# A helical minibinder against an EVE domain-containing protein

Our target is an EVE domain-containing protein from Pseudomonadota, and the sequence we use may be a single domain of it. The site combines the face of a helix, neighbouring strands and a loop running out of one of those strands.

Here is the target: MKVSFWKLSQGTKEFSYAEILESIASGVVYVHKSTKAKGRSESAQGEDFVNAPIGDYFYLTHGNQGIYCIGQFTGPADIFSKHGHGWVERPFKFICAGVTRGAYDGEHKWWSPMDNSTFIKVPEAELKMFEDEILIPHFDLKLKKFGVKTKA

And here is the starting binder, 63 residues long: MIIKELFKKYKPKFKRLVYMALEDGDFEELFEFLRKYGKKYGEAKVVFFIIKMLDEVKEEIDK

Predicted starting complex, target first:
């Protein structure tokens, strides 16, 4: 069984702190359908959000304000979103809260909190870095907990 | 008063507010708590502790 890990950012311009809390407590996350491809990626981020398999994991940021939690998609995308026209929503299972408010101090990657990306898969080749820079310091977890294997 | 002392002082009431949000979808008092203490201590700090309480309450429900 192979699952992927994603960055999911709900930006501070579009989501107040109250809206982020409601999103997390209600078990629903959002990406705008028009979110475009990053760089030379062949797929738009909005399309990736719709197409990400049920069972994939994501870590959730509130823009640059913090790494908040890990979730797991439990259902398909729905265009009739509570966040309004243009926003696609997906249900998720809350896995765990972040263990620190500490700032991300790793390398700048498309999947990192410092990037302005919305929904980006952690590439298989970078999963060890993701573990070292996100999972361990911010969640005290390793990829093995999620059934995700790395070669290194 | 630092945010850790706030958390200790109001933990039972805070847990109830989180329970109401999780079980009933009732965010009204939780949002008022965020507004009141977010102005005083910073919204990011208050949100962080709310999310940690969500984790705690979900674990208790699952047991």
């Amino acid at each position: 069984m192979k699952v992927s890990f994603w960055k999911l950012s709900q930006g501070t311009k579009e989501f107040s702190y109250a809206e982020i809390l409601e999103s997390i407590a209600s078990g629903v996350v959002y990406v705008h359908k028009s979110t475009k491809a990053k760089g030379r990626s062949e797929s738009a981020q909005g399309e990736d959000f719709v197409n990400a398999p049920i069972g994939d994991y994501f870590y959730l940021t509130h823009g640059n304000q913090g790494i908040y939690c890990i979730g797991q998609f439990t259902g398909p995308a729905d265009i009739f979103s509570k966040h309004g026209h243009g926003w696609v929503e997906r249900p998720f299972k809350f896995i765990c809260a972040g263990v620190t408010r500490g700032a991300y101090d790793g390398e700048h990657k498309w999947w990192s909190p410092m990037d302005n990306s919305t929904f980006i898969k952690v590439p298989e080749a970078e999963l060890k870095m993701f573990e070292d820079e996100i999972l361990i310091p911010h969640f005290d977890l390793k990829l093995k907990k999620f059934g995700v294997k790395t070669k290194a | 008063m630092i945010i850790k002392e706030l958390f200790k002082k109001y933990k039972p009431k805070f847990k109830r507010l989180v329970y109401m949000a999780l079980e009933d979808g009732d965010f009204e008092e939780l949002f008022e708590f965020l507004r009141k203490y977010g102005k005083k201590y910073g919204e990011a700090k208050v949100v962080f502790f709310i999310i940690k309480m969500l984790d705690e309450v979900k674990e208790e429900i699952d047991k």

Every interface we discuss comes from a model, and every effect on binding is computed from it rather than measured.

The target's helix presents Y17, A18, L21, E22, I24 and A25. Its strands supply Y68 and F94 to A97, and the loop continues from G98 to R101. The binder lays its third helix across this largely nonpolar surface, from E43 to K58, with support from L22 on its first helix and F27, F31 and L34 on its second. Each candidate is made from the running best and compared with it.

## 1. L22I

We begin with L22I, which is predicted to be tolerated, with binding about the same. Leucine on the binder's first helix rests against target A25, whereas isoleucine, which branches closer to the backbone, only grazes it. Binder K45 also comes near the like charge of target R101. Neither shift appears to matter much, and the starting design remains the running best.

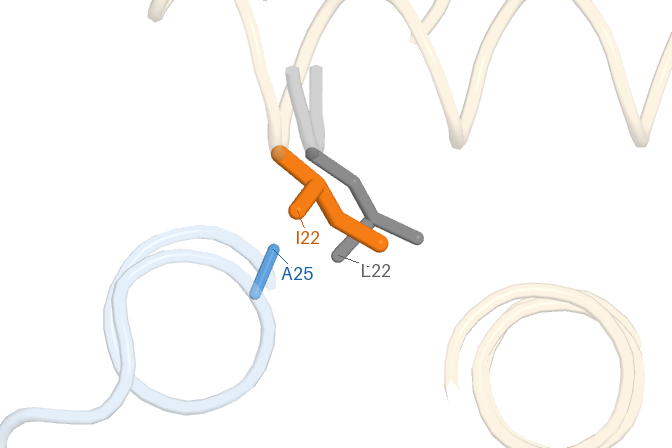
L22I beside target A25, with the old side chain in gray, the new one in orange and the target's residues in blue. Each close-up shows one of several predicted models, with close polar atoms joined by dashes; a bond that most other predictions lack is treated as absent in the text.

## 2. L34F

The replacement L34F is predicted to weaken binding. From the second helix, leucine meets target Y17 and A18. Phenylalanine keeps Y17 but trades A18 for L21, while binder I51 loses its own contact with L21. The larger ring may be competing with a neighbour for the same surface. We keep leucine.

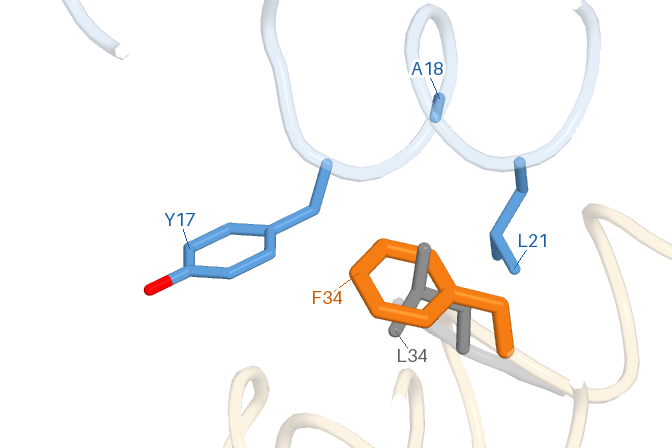
L34F with target Y17, A18 and L21.

## 3. F31I and V47A

Together, F31I and V47A are predicted to be damaging. Both shrink a nonpolar side chain. Position 31 still reaches target A18, but position 47, on the third helix, gives up Y17 and Y68 and retains only L21. Binder L34 picks up target L21, and binder F48 loses V99. Thinner packing is a plausible cause, though we cannot assign it to either replacement alone. The pair is set aside.

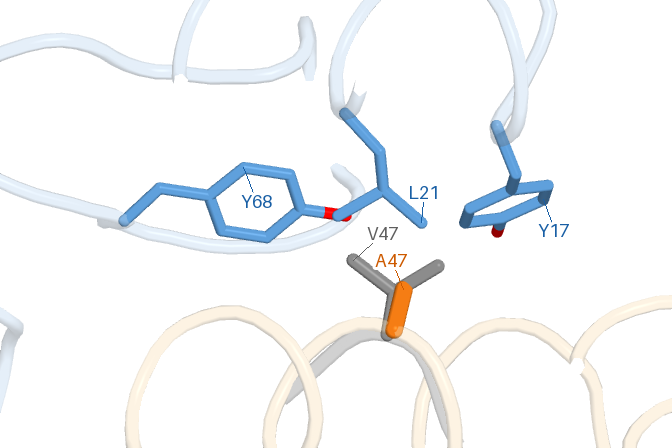
V47A with target Y17, L21 and Y68.

## 4. F27L and F48Y

This candidate combines F27L with F48Y and is predicted to weaken binding greatly. In the running best, F27 covers E22 and A25 on the target's helix, and F48 lies along its loop from G98 to R101. The candidate cannot be placed reliably on the target, so we have no new contacts to read. Losing the ring at 27, adding a hydroxyl at 48, or both could be responsible. Both phenylalanines stay.

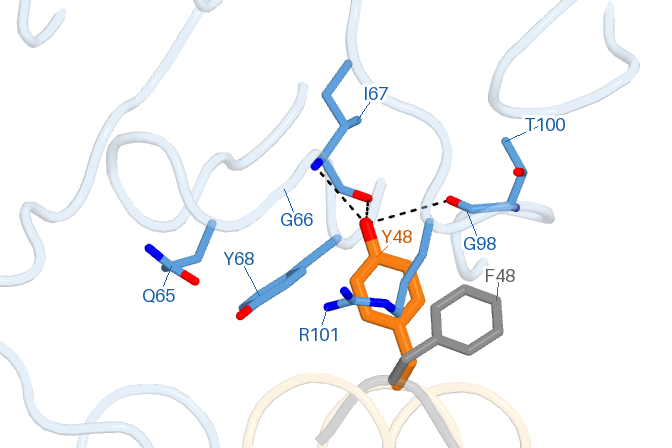
F48Y among target residues including Y68, G98, T100 and R101.

## 5. L54M

With L54M, binding is predicted to strengthen. Leucine at this third-helix position touches target I24 and A25; methionine holds both and extends to L21. Its longer, unbranched side chain probably follows this nonpolar stretch of the target's helix more closely. The candidate becomes the running best, and M54 goes forward.

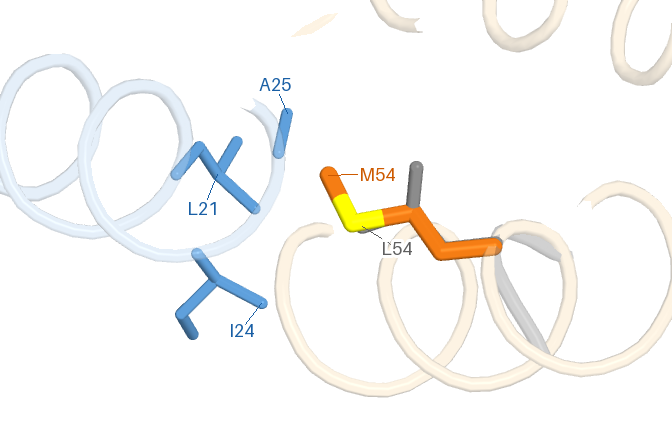
L54M with target L21, I24 and A25.

## 6. E43W

E43W is predicted to be severely damaging. Glutamate, early in the third helix, lies against target Y17, and so does tryptophan. Next door, binder A44 loses Y17, while binder F48 gains target G98. The bulky ring may disturb the fit around Y17, or the negative charge may have been useful, but these modest contact changes do not explain so large an effect. We retain E43.

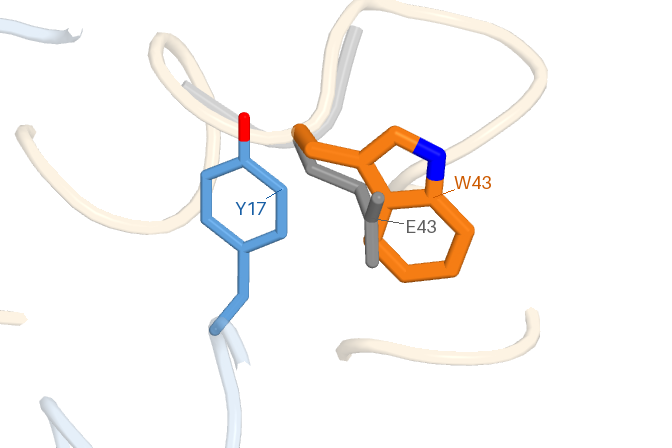
E43W beside target Y17.

## 7. D55H

The replacement D55H is predicted to be advantageous. Aspartate on the third helix sits against the target's strand at F94, C96 and A97, and hydrogen-bonds to the backbone of A97. Histidine does all the same things, so the contacts alone do not explain the gain. One possibility is that a mostly neutral ring is cheaper to shield from water than a charged carboxylate. H55 joins M54 in the running best.

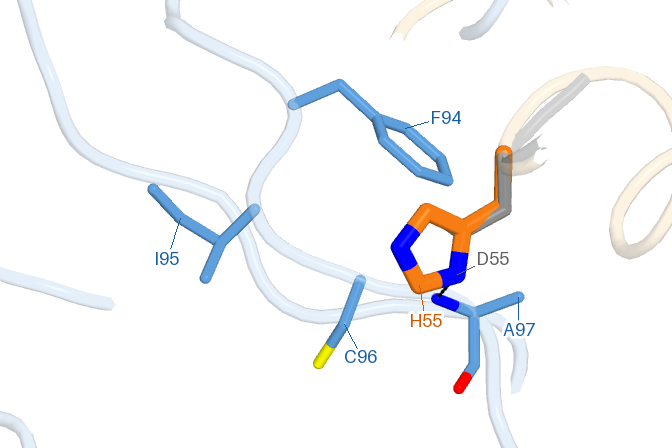
D55H with target F94, I95, C96 and A97.

## 8. E43F and H55F

Making E43F and H55F together is predicted to weaken binding. F43 still meets target Y17. F55 adds I95 to its partners on the target's strand, but its ring cannot form the hydrogen bond to A97, and binder I51 loses target F94 and A97. Those losses could explain the result, although another aromatic residue at 43 has already fared poorly and may share the blame here. Neither replacement is kept.

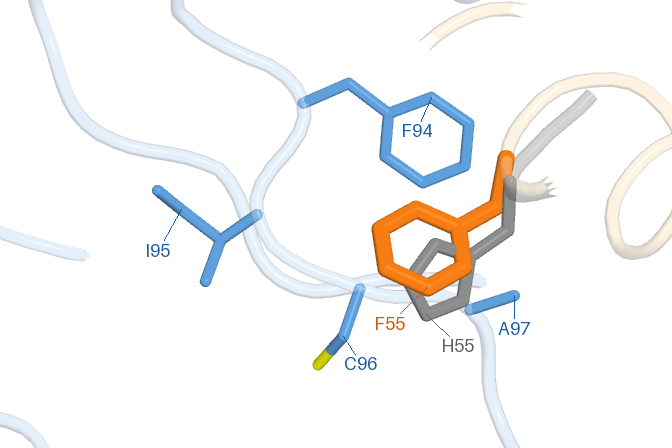
H55F with target F94, I95, C96 and A97.

## 9. F48K

For F48K, the prediction is much weaker binding. Phenylalanine in the running best nestles against target V99, T100 and R101; with lysine, the model finds no dependable arrangement of the complex. Lysine removes a broad nonpolar face and would put a positive charge near target R101, and either could be costly. F48 stays.

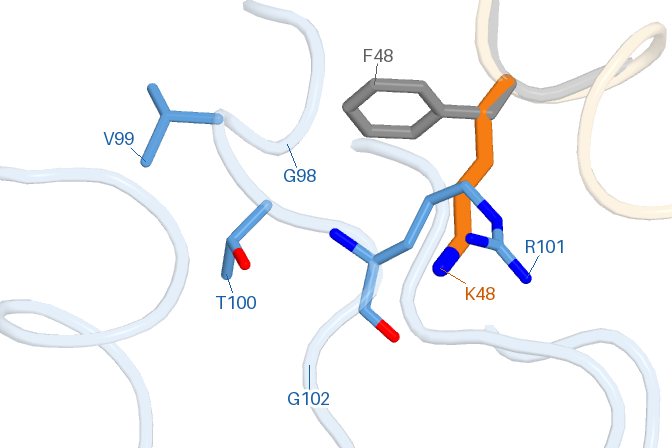
F48K laid onto the earlier design's pose, with target G98 through G102.

## 10. L22I and V47A

Paired in one candidate, L22I and V47A are predicted to strengthen binding. I22 sits against target A25, and A47 keeps Y17 and L21 while letting go of Y68. Further away, binder L34 gains target L21, and binder K58 forms hydrogen bonds to the backbone of target I24 and A25.

We have met both replacements before: L22I was neutral alone, and V47A belonged to a losing pair. Now M54 and H55 are present and F31 is intact. Perhaps the smaller residue at 47 lets the helices settle differently in this setting, but the credit belongs to the pair. Both enter the running best.

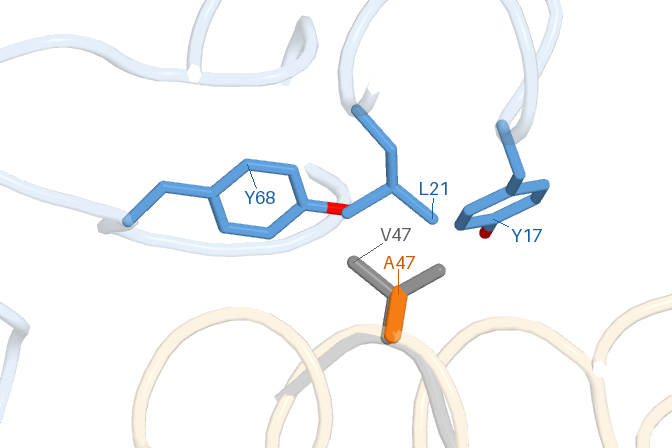
V47A beside target Y17, L21 and Y68.

## 11. A44L

A44L is predicted to be damaging. Alanine, early in the third helix, touches only target Y17, whereas leucine also reaches Y68 and R101. Around it, binder F48 trades target V99 for Y68, and binder K45 comes close to the positive charge of R101. The extra bulk seems to buy its contacts at the expense of its neighbours' fit. We keep alanine.

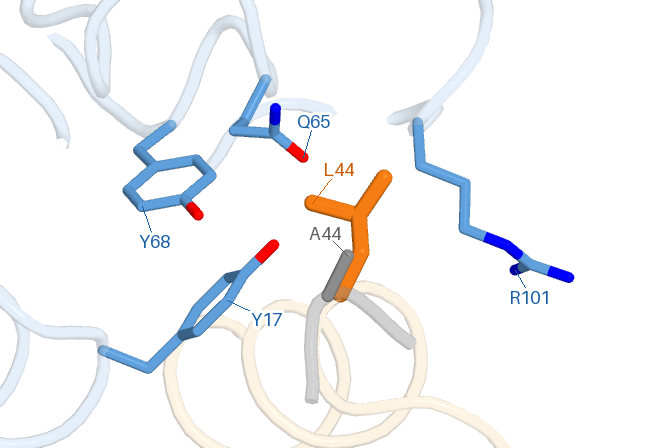
A44L with target Y17, Q65, Y68 and R101.

## 12. I51S

The replacement I51S is predicted to weaken binding sharply. Isoleucine sits at the centre of the interface, bridging L21 and I24 on the target's helix with Y68, F94 and A97 on its strands. The serine candidate yields no trustworthy placement. A short, polar side chain would presumably leave this hydrophobic space unfilled and its hydroxyl poorly satisfied. I51 remains.

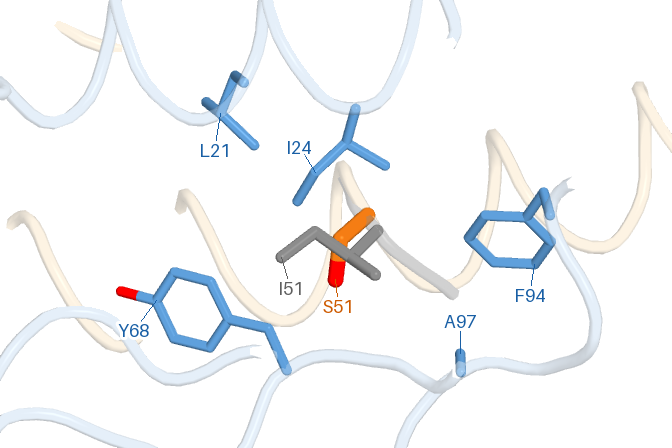
I51S laid onto the earlier design's pose, with target L21, I24, Y68, F94 and A97.

## 13. F27M and A44L

The candidate carrying F27M and A44L is predicted to bind more weakly. Methionine preserves the contacts with target E22 and A25, and binder F31 gains E22. L44 reaches beyond target Y17 to Q65 and Y68; again binder F48 meets Y68 and binder K45 nears R101. Binder K58 loses its hydrogen bond to target I24 and its packing against A25. Since A44L is unfavourable alone, it may account for the result, leaving F27M unresolved. The running best is unchanged.

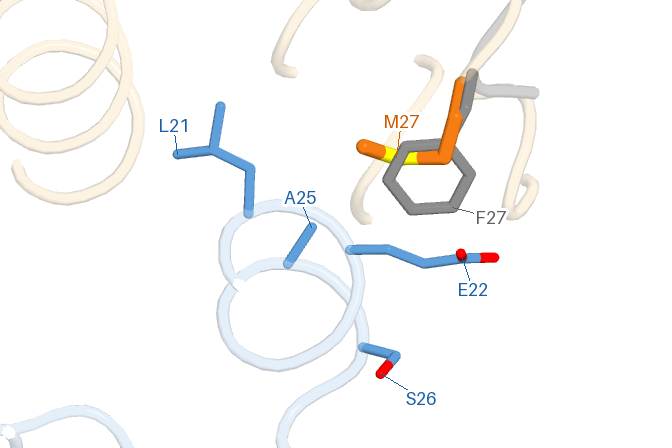
F27M with target L21, E22, A25 and S26.

## 14. F48P

F48P is predicted to be highly damaging. It removes the ring that lies against target V99, T100 and R101, and no reliable complex emerges. Proline also lacks the backbone hydrogen that a regular helix needs, so it may distort the third helix. Lysine fares similarly here, which suggests that losing the ring is a shared cause. We keep phenylalanine.

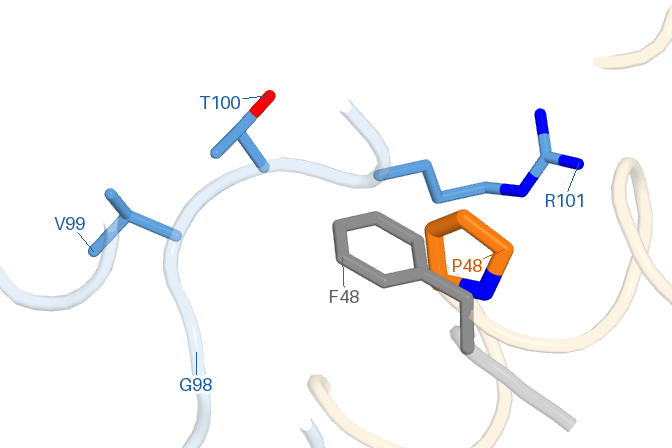
F48P laid onto the earlier design's pose, with target G98, V99, T100 and R101.

## 15. K4E

K4E is predicted to leave binding essentially unchanged. This first-helix position makes no consistent contact with the target as either lysine or glutamate, which is probably why reversing its charge matters so little. Binder K45 again approaches target R101, so that proximity alone need not spoil a candidate. The replacement is not carried forward.

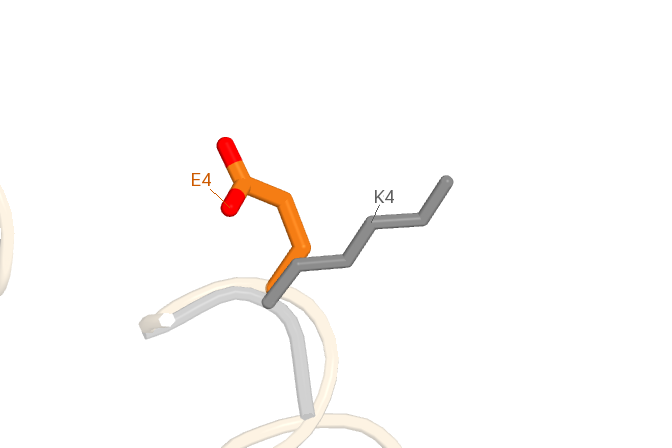
K4E, with no target residue close enough to be drawn.

## 16. K58R

The replacement K58R is predicted to be tolerated, without a gain. Lysine, late in the third helix, hydrogen-bonds to the backbone of target I24 and A25 and lies against A25 and F94. Arginine retains just the bond to A25 and the contact with F94. A long, positive hydrogen-bond donor of either shape appears to serve. The running best keeps lysine.

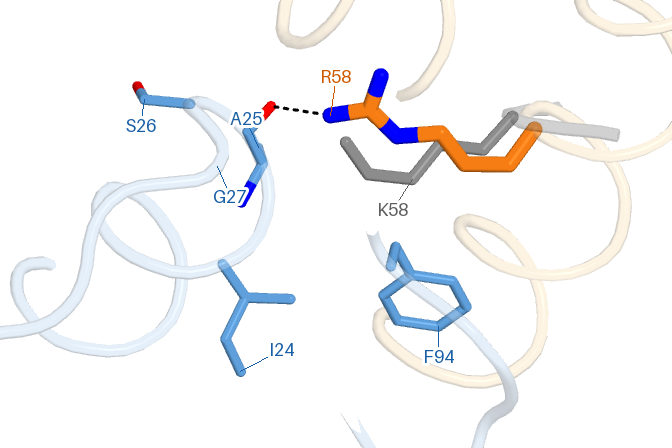
K58R with target I24, A25, S26, G27 and F94.

## 17. A44L and K58F

Combining A44L with K58F is predicted to weaken binding greatly. F58 touches target I24, A25 and F94 but cannot supply lysine's hydrogen bonds. L44 again spreads from target Y17 to Q65 and Y68, and binder F48 swaps V99 for Y68. The setback is larger than with A44L alone, which suggests that losing the polar contacts at 58 adds to the cost. Neither replacement is adopted.

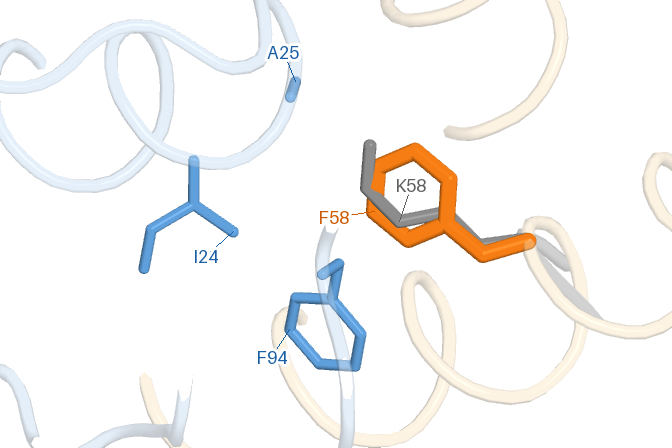
K58F with target I24, A25 and F94.

## The overall best and what this target wants

The overall best carries L22I, V47A, L54M and D55H. Its interface is modelled with confidence, and it is predicted to bind far better than the starting design.

Its sequence is: MIIKELFKKYKPKFKRLVYMAIEDGDFEELFEFLRKYGKKYGEAKVAFFIIKMMHEVKEEIDK

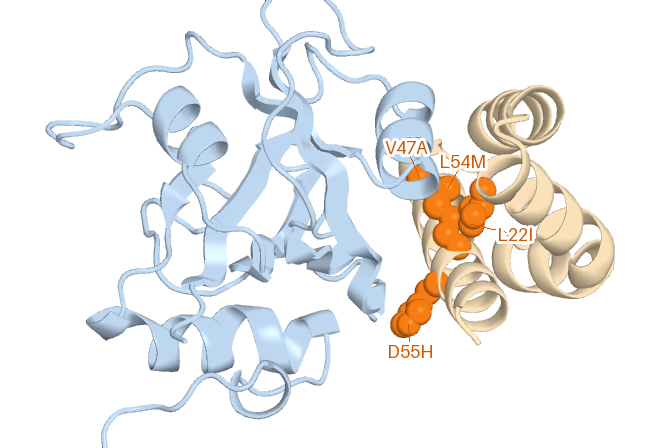
The whole final complex, with the target in pale blue, the binder in pale orange and the side chains that differ from the start as orange spheres.

The predictions favor an interface carried by the binder's third helix, with a nonpolar centre: isoleucine at 51 between the target's helix and strands, phenylalanine at 48 against its loop, and flexible methionine at 54 along target L21, I24 and A25. Beside that centre, they favor side chains that can both pack and hydrogen-bond to the target's backbone, namely histidine at 55 and lysine or arginine at 58.

Near target Y17, they favor restraint: leucine at 34, glutamate at 43 and alanine at 44, with alanine at 47 when it accompanies I22, M54 and H55. They argue against aromatic rings at 34 or 43, leucine at 44, lysine or proline at 48 and a small polar residue at 51. More tentatively, since the evidence comes from paired replacements, they argue against trading the hydrogen bonds at 55 and 58 for purely nonpolar contact.